# Substitutions in a nanobody against thioredoxin H5

Target, thioredoxin H5 from Mesangiospermae: MAGEGEVIACHTLEVWNEKVKDANESKKLIVIDFTASWCPPCRFIAPVFAEMAKKFTNVVFFKIDVDELQAVAQEFKVEAMPTFVFMKEGNIIDRVVGAAKDEINEKLMKHGGLVASA

Starting nanobody, numbered sequentially along the chain: QVQLVESGGGLVQAGGSLRLSCAASRRTSSLYTVAWFRQAPGKEREFVAKIRLSNGSTTYGDSVKGRFTISRDNAEYLVYLQMDSLKPEDTAVYYCAAPNFFPNTNDPEKYNYWGQGTQVTVSS

Predicted structure:
Amino acid sequence: MAGEGEVIACHTLEVWNEKVKDANESKKLIVIDFTASWCPPCRFIAPVFAEMAKKFTNVVFFKIDVDELQAVAQEFKVEAMPTFVFMKEGNIIDRVVGAAKDEINEKLMKHGGLVASA
Amino acid sequence: QVQLVESGGGLVQAGGSLRLSCAASRRTSSLYTVAWFRQAPGKEREFVAKIRLSNGSTTYGDSVKGRFTISRDNAEYLVYLQMDSLKPEDTAVYYCAAPNFFPNTNDPEKYNYWGQGTQVTVSS
Repeated sequence: MAGEGEVIACHTLEVWNEKVKDANESKKLIVIDFTASWCPPCRFIAPVFAEMAKKFTNVVFFKIDVDELQAVAQEFKVEAMPTFVFMKEGNIIDRVVGAAKDEINEKLMKHGGLVASA
Repeated sequence: QVQLVESGGGLVQAGGSLRLSCAASRRTSSLYTVAWFRQAPGKEREFVAKIRLSNGSTTYGDSVKGRFTISRDNAEYLVYLQMDSLKPEDTAVYYCAAPNFFPNTNDPEKYNYWGQGTQVTVSS
């Protein structure tokens, strides 16, 4: 209830593993913002990503700080911040490297299962 | 994707100084680690220095330790290599490079992103 339409911040591996498992089992699209606190473009895109979460309510939005969860960032092969990984049913299906609002929105519409223009 | 651009190369007399700059190609992303390598004619690429952008931690090759300083300006997306007490044997093409996200390595074959290089020539 609280948190639907919001970005879910995962600060520990235990919370990440639980939340991502639940989201994959729901078969919803997952998008993960791999971010860093020292990263200026990450701070720029963060409010934009939060607004996207309010619009795409059938998509699960996560954020992970790469310094807090380095093993997860390594698993997803994050090489620059921010990186947005799109995943469904445990499979990475797309990614956007950088604070690229239009590309992120395009991928959300492409993979999200919601019709933005009907 | 990630692109690196070097600048600041040139001709300098032995004992002189130069500062090289490495820029990420766009202001839309930040790298985790940046390194400098160099290659003299007929030689393999040699590790010079690296810096972790999250905390500023640095590592230097033995041949440049004490003479070169790598530093960062995260706000400008820049990495610098300050080269002091230059010698003719420092003459090379200098490359900035970035590895896959977390490798802690000086091995150039583990680096995926490379700039085009900038020539440094140290005359005697």

All structures and binding effects described here were predicted by computation, not measured.

## 1. F101L and N104D

In the binder's CDR3, F101 lay against target V66, A73, V78 and E79, while N104 had no lasting contact. The double mutant ranked better than the start and became the current lead. L101 gave up A73 but reached M81, and D104 stayed unengaged. Binder V2 and T28 also gained contacts with target E79 and A99, respectively. A branched side chain may suit this largely hydrophobic patch better than a ring, though D104 could have contributed.

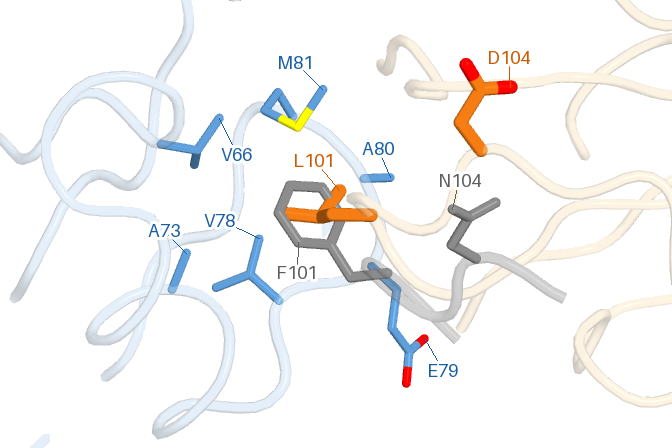
F101L and N104D with target V66, A73, V78, E79 and M81, showing old side chains in gray, new ones in orange and target residues in blue. Only one of the repeated predictions is pictured each time, with dashes for its possible hydrogen bonds; the text goes by what most predictions agree on, which may be fewer bonds.

## 2. S29V and N100V

Binder S29, in CDR1, only grazed the target around P41 and M81, and N100, in CDR3, held no steady contact. This mutant ranked better, so both substitutions joined the current lead. V29 met target V97, and V100 met E79. Binder L101 gained a backbone hydrogen bond with target V78, and N112 a hydrogen bond to E79, although the V2–E79 and T28–G98 contacts went. The valines plausibly buried more surface and settled the loops.

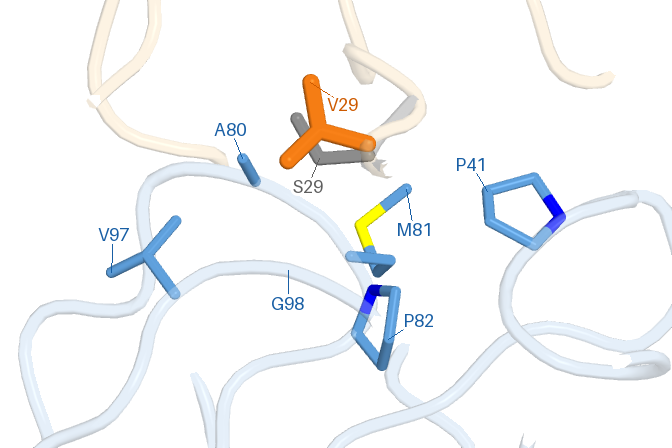
S29V near target P41, M81, V97 and G98.

## 3. Y32I and N112L

The binder's CDR1 residue Y32 touched target W38, V66, D67 and M81 and hydrogen-bonded to D67, while N112, in CDR3, hydrogen-bonded to E79. The mutant ranked far worse than the current lead. I32 kept only W38 and M81, L112 touched E79 without bonding, and binder L101 lost its backbone bond. Leaving two acidic groups without these polar partners was probably costly.

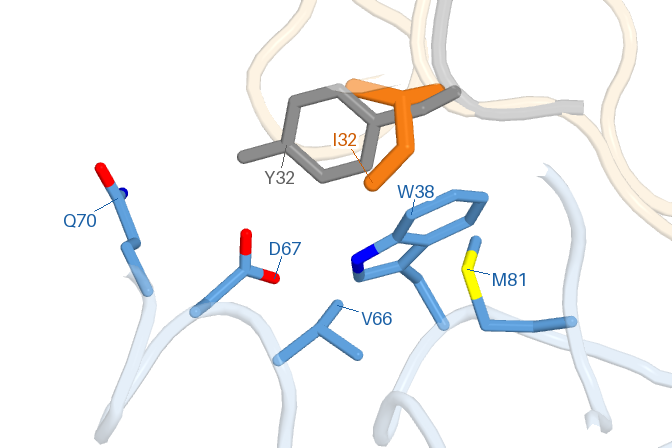
Y32I with target W38, V66, D67 and M81.

## 4. L31F and S54L

Binder L31, in CDR1, brushed target W38, E79, A80 and M81, and S54, in CDR2, rested against W38. A far worse ranking followed. F31 and binder V29 both gained contact with target A80, and L54 still touched W38. These contacts did not explain the drop.

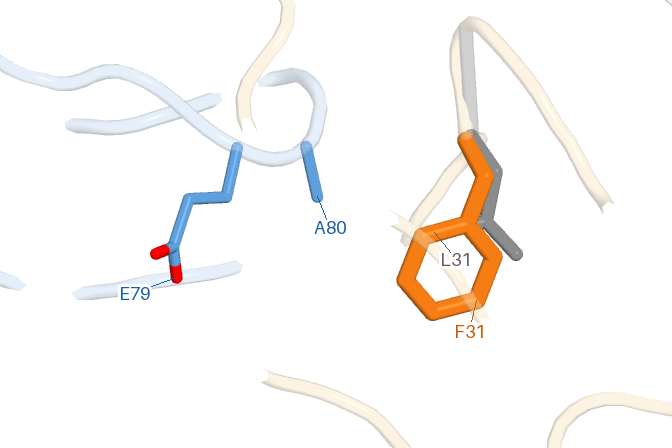
L31F beside target E79 and A80.

## 5. Y32A and P99V

These substitutions removed the binder tyrosine that bridged target W38 and D67, along with a CDR3 proline that only skimmed E79. The pair ranked far worse. No reliable bound arrangement emerged, so new contacts could not be read. Losing the ring, the proline's backbone restraint or both may have unsettled the interface.

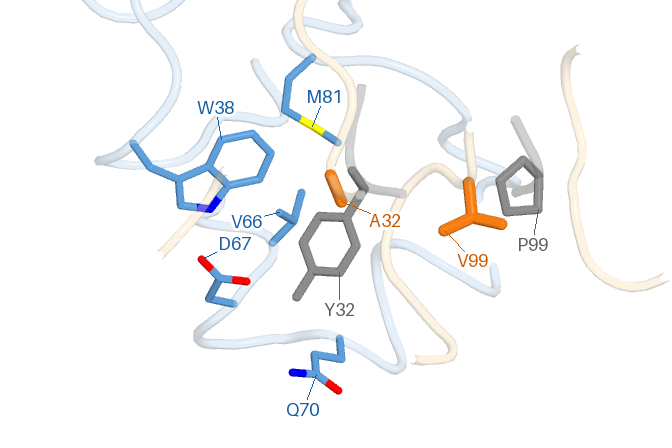
Y32A and P99V, with target W38, V66, D67 and M81.

## 6. S54A and F102L

Binder S54 touched target W38, while F102, in CDR3, spanned V66 and the helix residues Q70, A73 and Q74. Against the current lead, the mutant ranked far worse. A54 kept W38, but L102 retained only Q74, and neighbouring binder L101 lost its backbone bond and its E79 contact. Leucine probably could not cover the helix as the broad ring had.

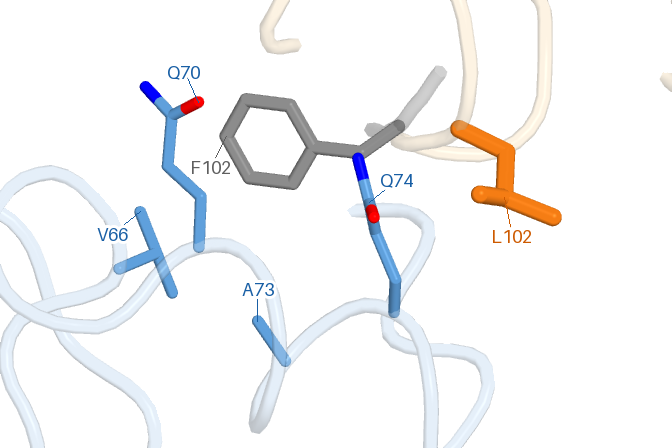
F102L with target V66, Q70, A73 and Q74.

## 7. S30Y and Y32F

In the binder's CDR1, S30 touched target C39 and formed a backbone hydrogen bond with M81, while Y32 bonded to D67. This combination ranked far worse. Y30 kept its backbone bond and added W38, P40 and P41. F32 reached V78 and E79 but lost D67, and binder N112 no longer bonded to E79. The added packing apparently did not compensate for the lost hydrogen bonds, though either substitution could have been responsible.

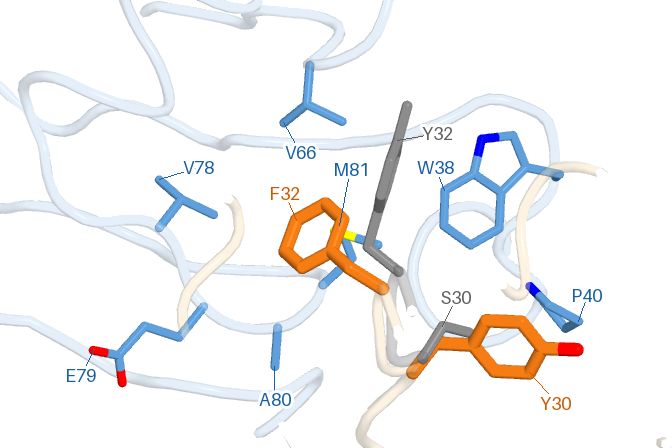
S30Y and Y32F among target W38, P40, V66, E79 and M81.

## 8. Y32A and N112S

Binder Y32 had linked target W38, V66, D67 and M81, and N112 had both touched and bonded to E79. Shortening them gave a mutant that ranked far worse. S112 preserved the hydrogen bond, but A32 reached only W38, and binder L101 slipped off E79. The missing tyrosine was the likelier cause.

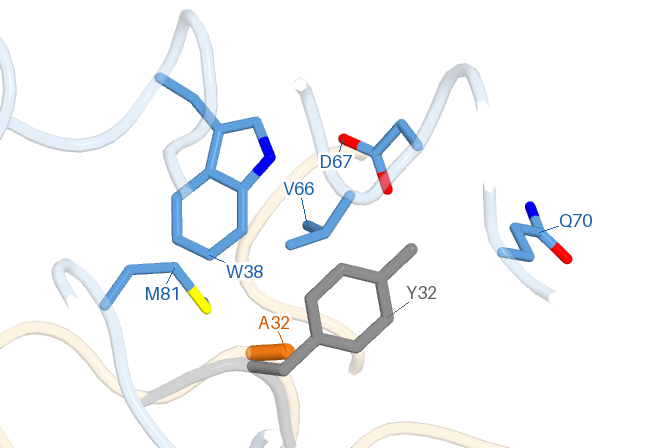
Y32A with target W38, V66, D67 and M81.

## 9. R27Y and S54Y

Binder R27, in CDR1, made only glancing contact with target P41, and S54 sat against W38. With tyrosine at both positions, the design ranked far worse. Neither ring found a new partner, while binder Y32 lost target V66 and L101 lost its backbone bond with V78. The bulk may have shifted the binder, although neither substitution was tested alone.

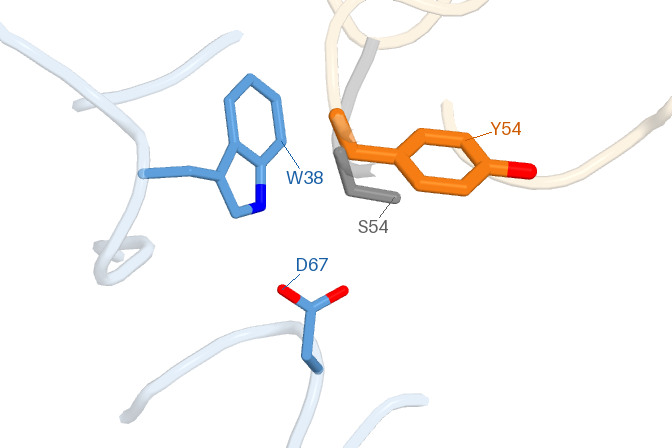
S54Y near target W38 and D67.

## 10. V29S and Y32A

Binder V29, which touched target V97, reverted to serine, and Y32, the partner of D67, became alanine. The result ranked far worse than the current lead. S29 and A32 merely grazed the target, and binder L101 lost E79. CDR1 had probably surrendered too much of its hold.

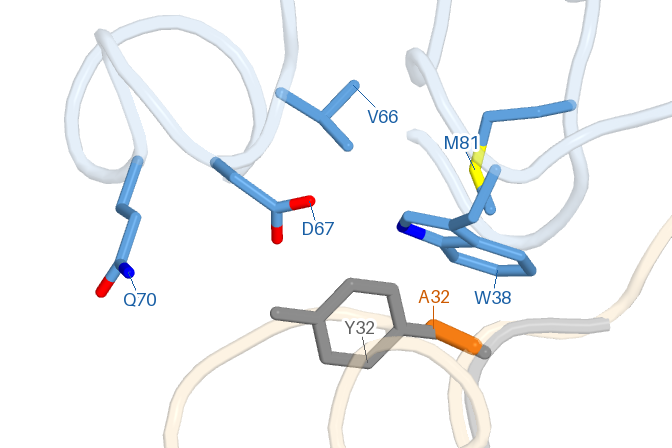
Y32A shown against target W38, V66, D67 and M81.

## 11. L101F and D107S

In the binder's CDR3, L101 touched target V66, V78, E79 and M81 and bonded to the V78 backbone, while D107 had no persistent contact. This mutant ranked far worse. F101 regained A73 but lost E79, M81 and the backbone bond, and binder F102 lost V66. S107 stayed unengaged. As in the first mutant, the comparison suggested that a ring fitted position 101 less well, though again a second substitution was present.

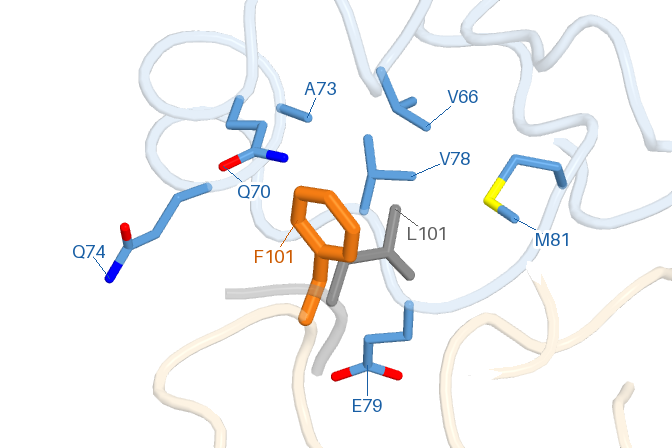
L101F with target V66, A73, V78, E79 and M81.

## 12. N55G and P99V

Binder N55, in CDR2, had no regular target partner, and P99 only brushed target E79. Replacing them left the design ranking far worse, with no trustworthy model of the complex. Since neither had offered much contact, a change in loop shape was a plausible cause.

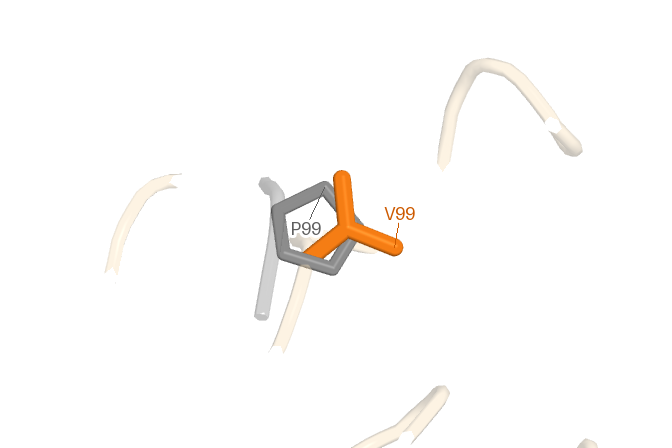
P99V, with no target residue close enough to draw.

## 13. P99V and V100N

Binder P99 lay at the edge of target E79, and V100, here returned to asparagine, pressed against it. Once more the mutant ranked far worse, and its placement was uncertain. Asparagine at 100 had allowed a defined complex earlier, whereas no P99V mutant gave one, which suggested that the proline shaped CDR3.

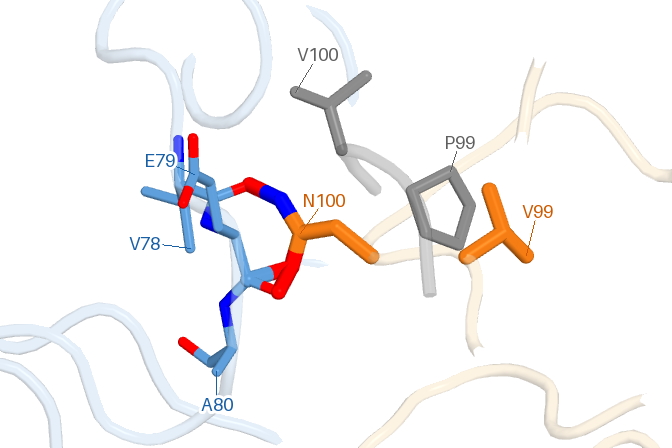
P99V and V100N near target V78, E79 and A80.

## 14. S30G and F102L

Binder S30 touched target C39 and bonded to the M81 backbone, while F102 covered V66, Q70, A73 and Q74. Together the substitutions ranked far worse. G30 kept the backbone bond but lost C39, and L102 scarcely reached Q74. Binder V29 also left target V97, and L101 lost its backbone bond. Both smaller residues probably left surface uncovered.

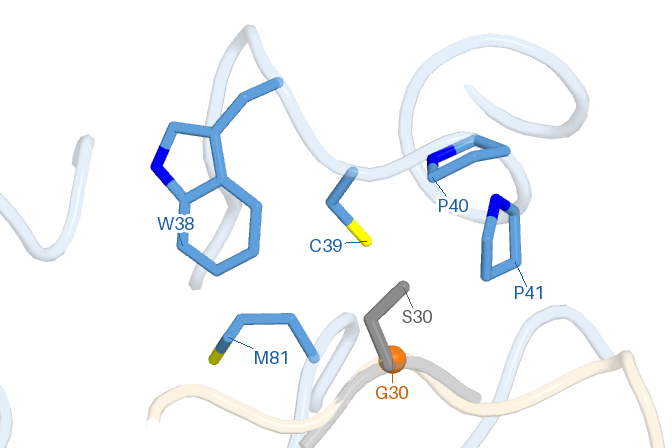
S30G with target W38, C39, P40 and M81.

## 15. L101V and Y113N

In the binder's CDR3, L101 lay against target V66, V78, E79 and M81, and Y113 touched and hydrogen-bonded to E79. The mutant ranked about the same, and the current lead was retained. V101 lost M81 but kept the other contacts and the V78 backbone bond. N113 disengaged, and binder F102 lost A73 and Q74, while R26 gained a hydrogen bond to the target's V97 backbone. That gain may have offset the losses.

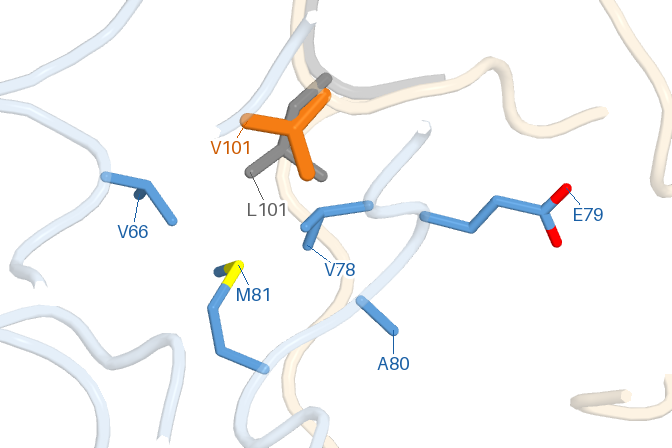
L101V with target V66, V78, E79 and M81.

## What the target wants from a binder

The best design was the second mutant, carrying S29V, N100V, F101L and N104D. It ranked far better than the start, and its interface was predicted with confidence.

Final sequence: QVQLVESGGGLVQAGGSLRLSCAASRRTVSLYTVAWFRQAPGKEREFVAKIRLSNGSTTYGDSVKGRFTISRDNAEYLVYLQMDSLKPEDTAVYYCAAPVLFPDTNDPEKYNYWGQGTQVTVSS

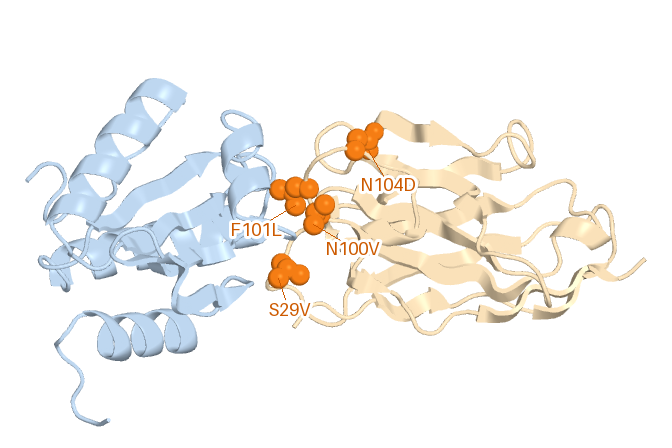
The final complex, with the target in pale blue, the binder in pale orange and side chains that differ from the start as orange spheres.

Because substitutions came in pairs, the preferences at single positions remained inferences. In the binder's CDR1, the predictions favored tyrosine at 32, with its ring against target W38, V66 and M81 and its hydroxyl available to D67. They also favored valine at 29 beside target V97 and serine at 30 beside C39, with backbone bonds from binder T28 and S30 to target A99 and M81. In CDR2, L53 and a serine at 54 covered target W38.

In CDR3, the predictions favored proline at 99, valine at 100, a branched aliphatic residue at 101 near target V66 and V78, and phenylalanine at 102 across the Q70–Q74 helix. Target E79 took hydrogen bonds from binder N112 and Y113, though Y113 appeared replaceable in one combination.

The predictions argued against replacing binder Y32 or P99, shrinking F102, restoring the ring at 101, or adding bulk at 27, 30, 31 and 54 in the pairings tried.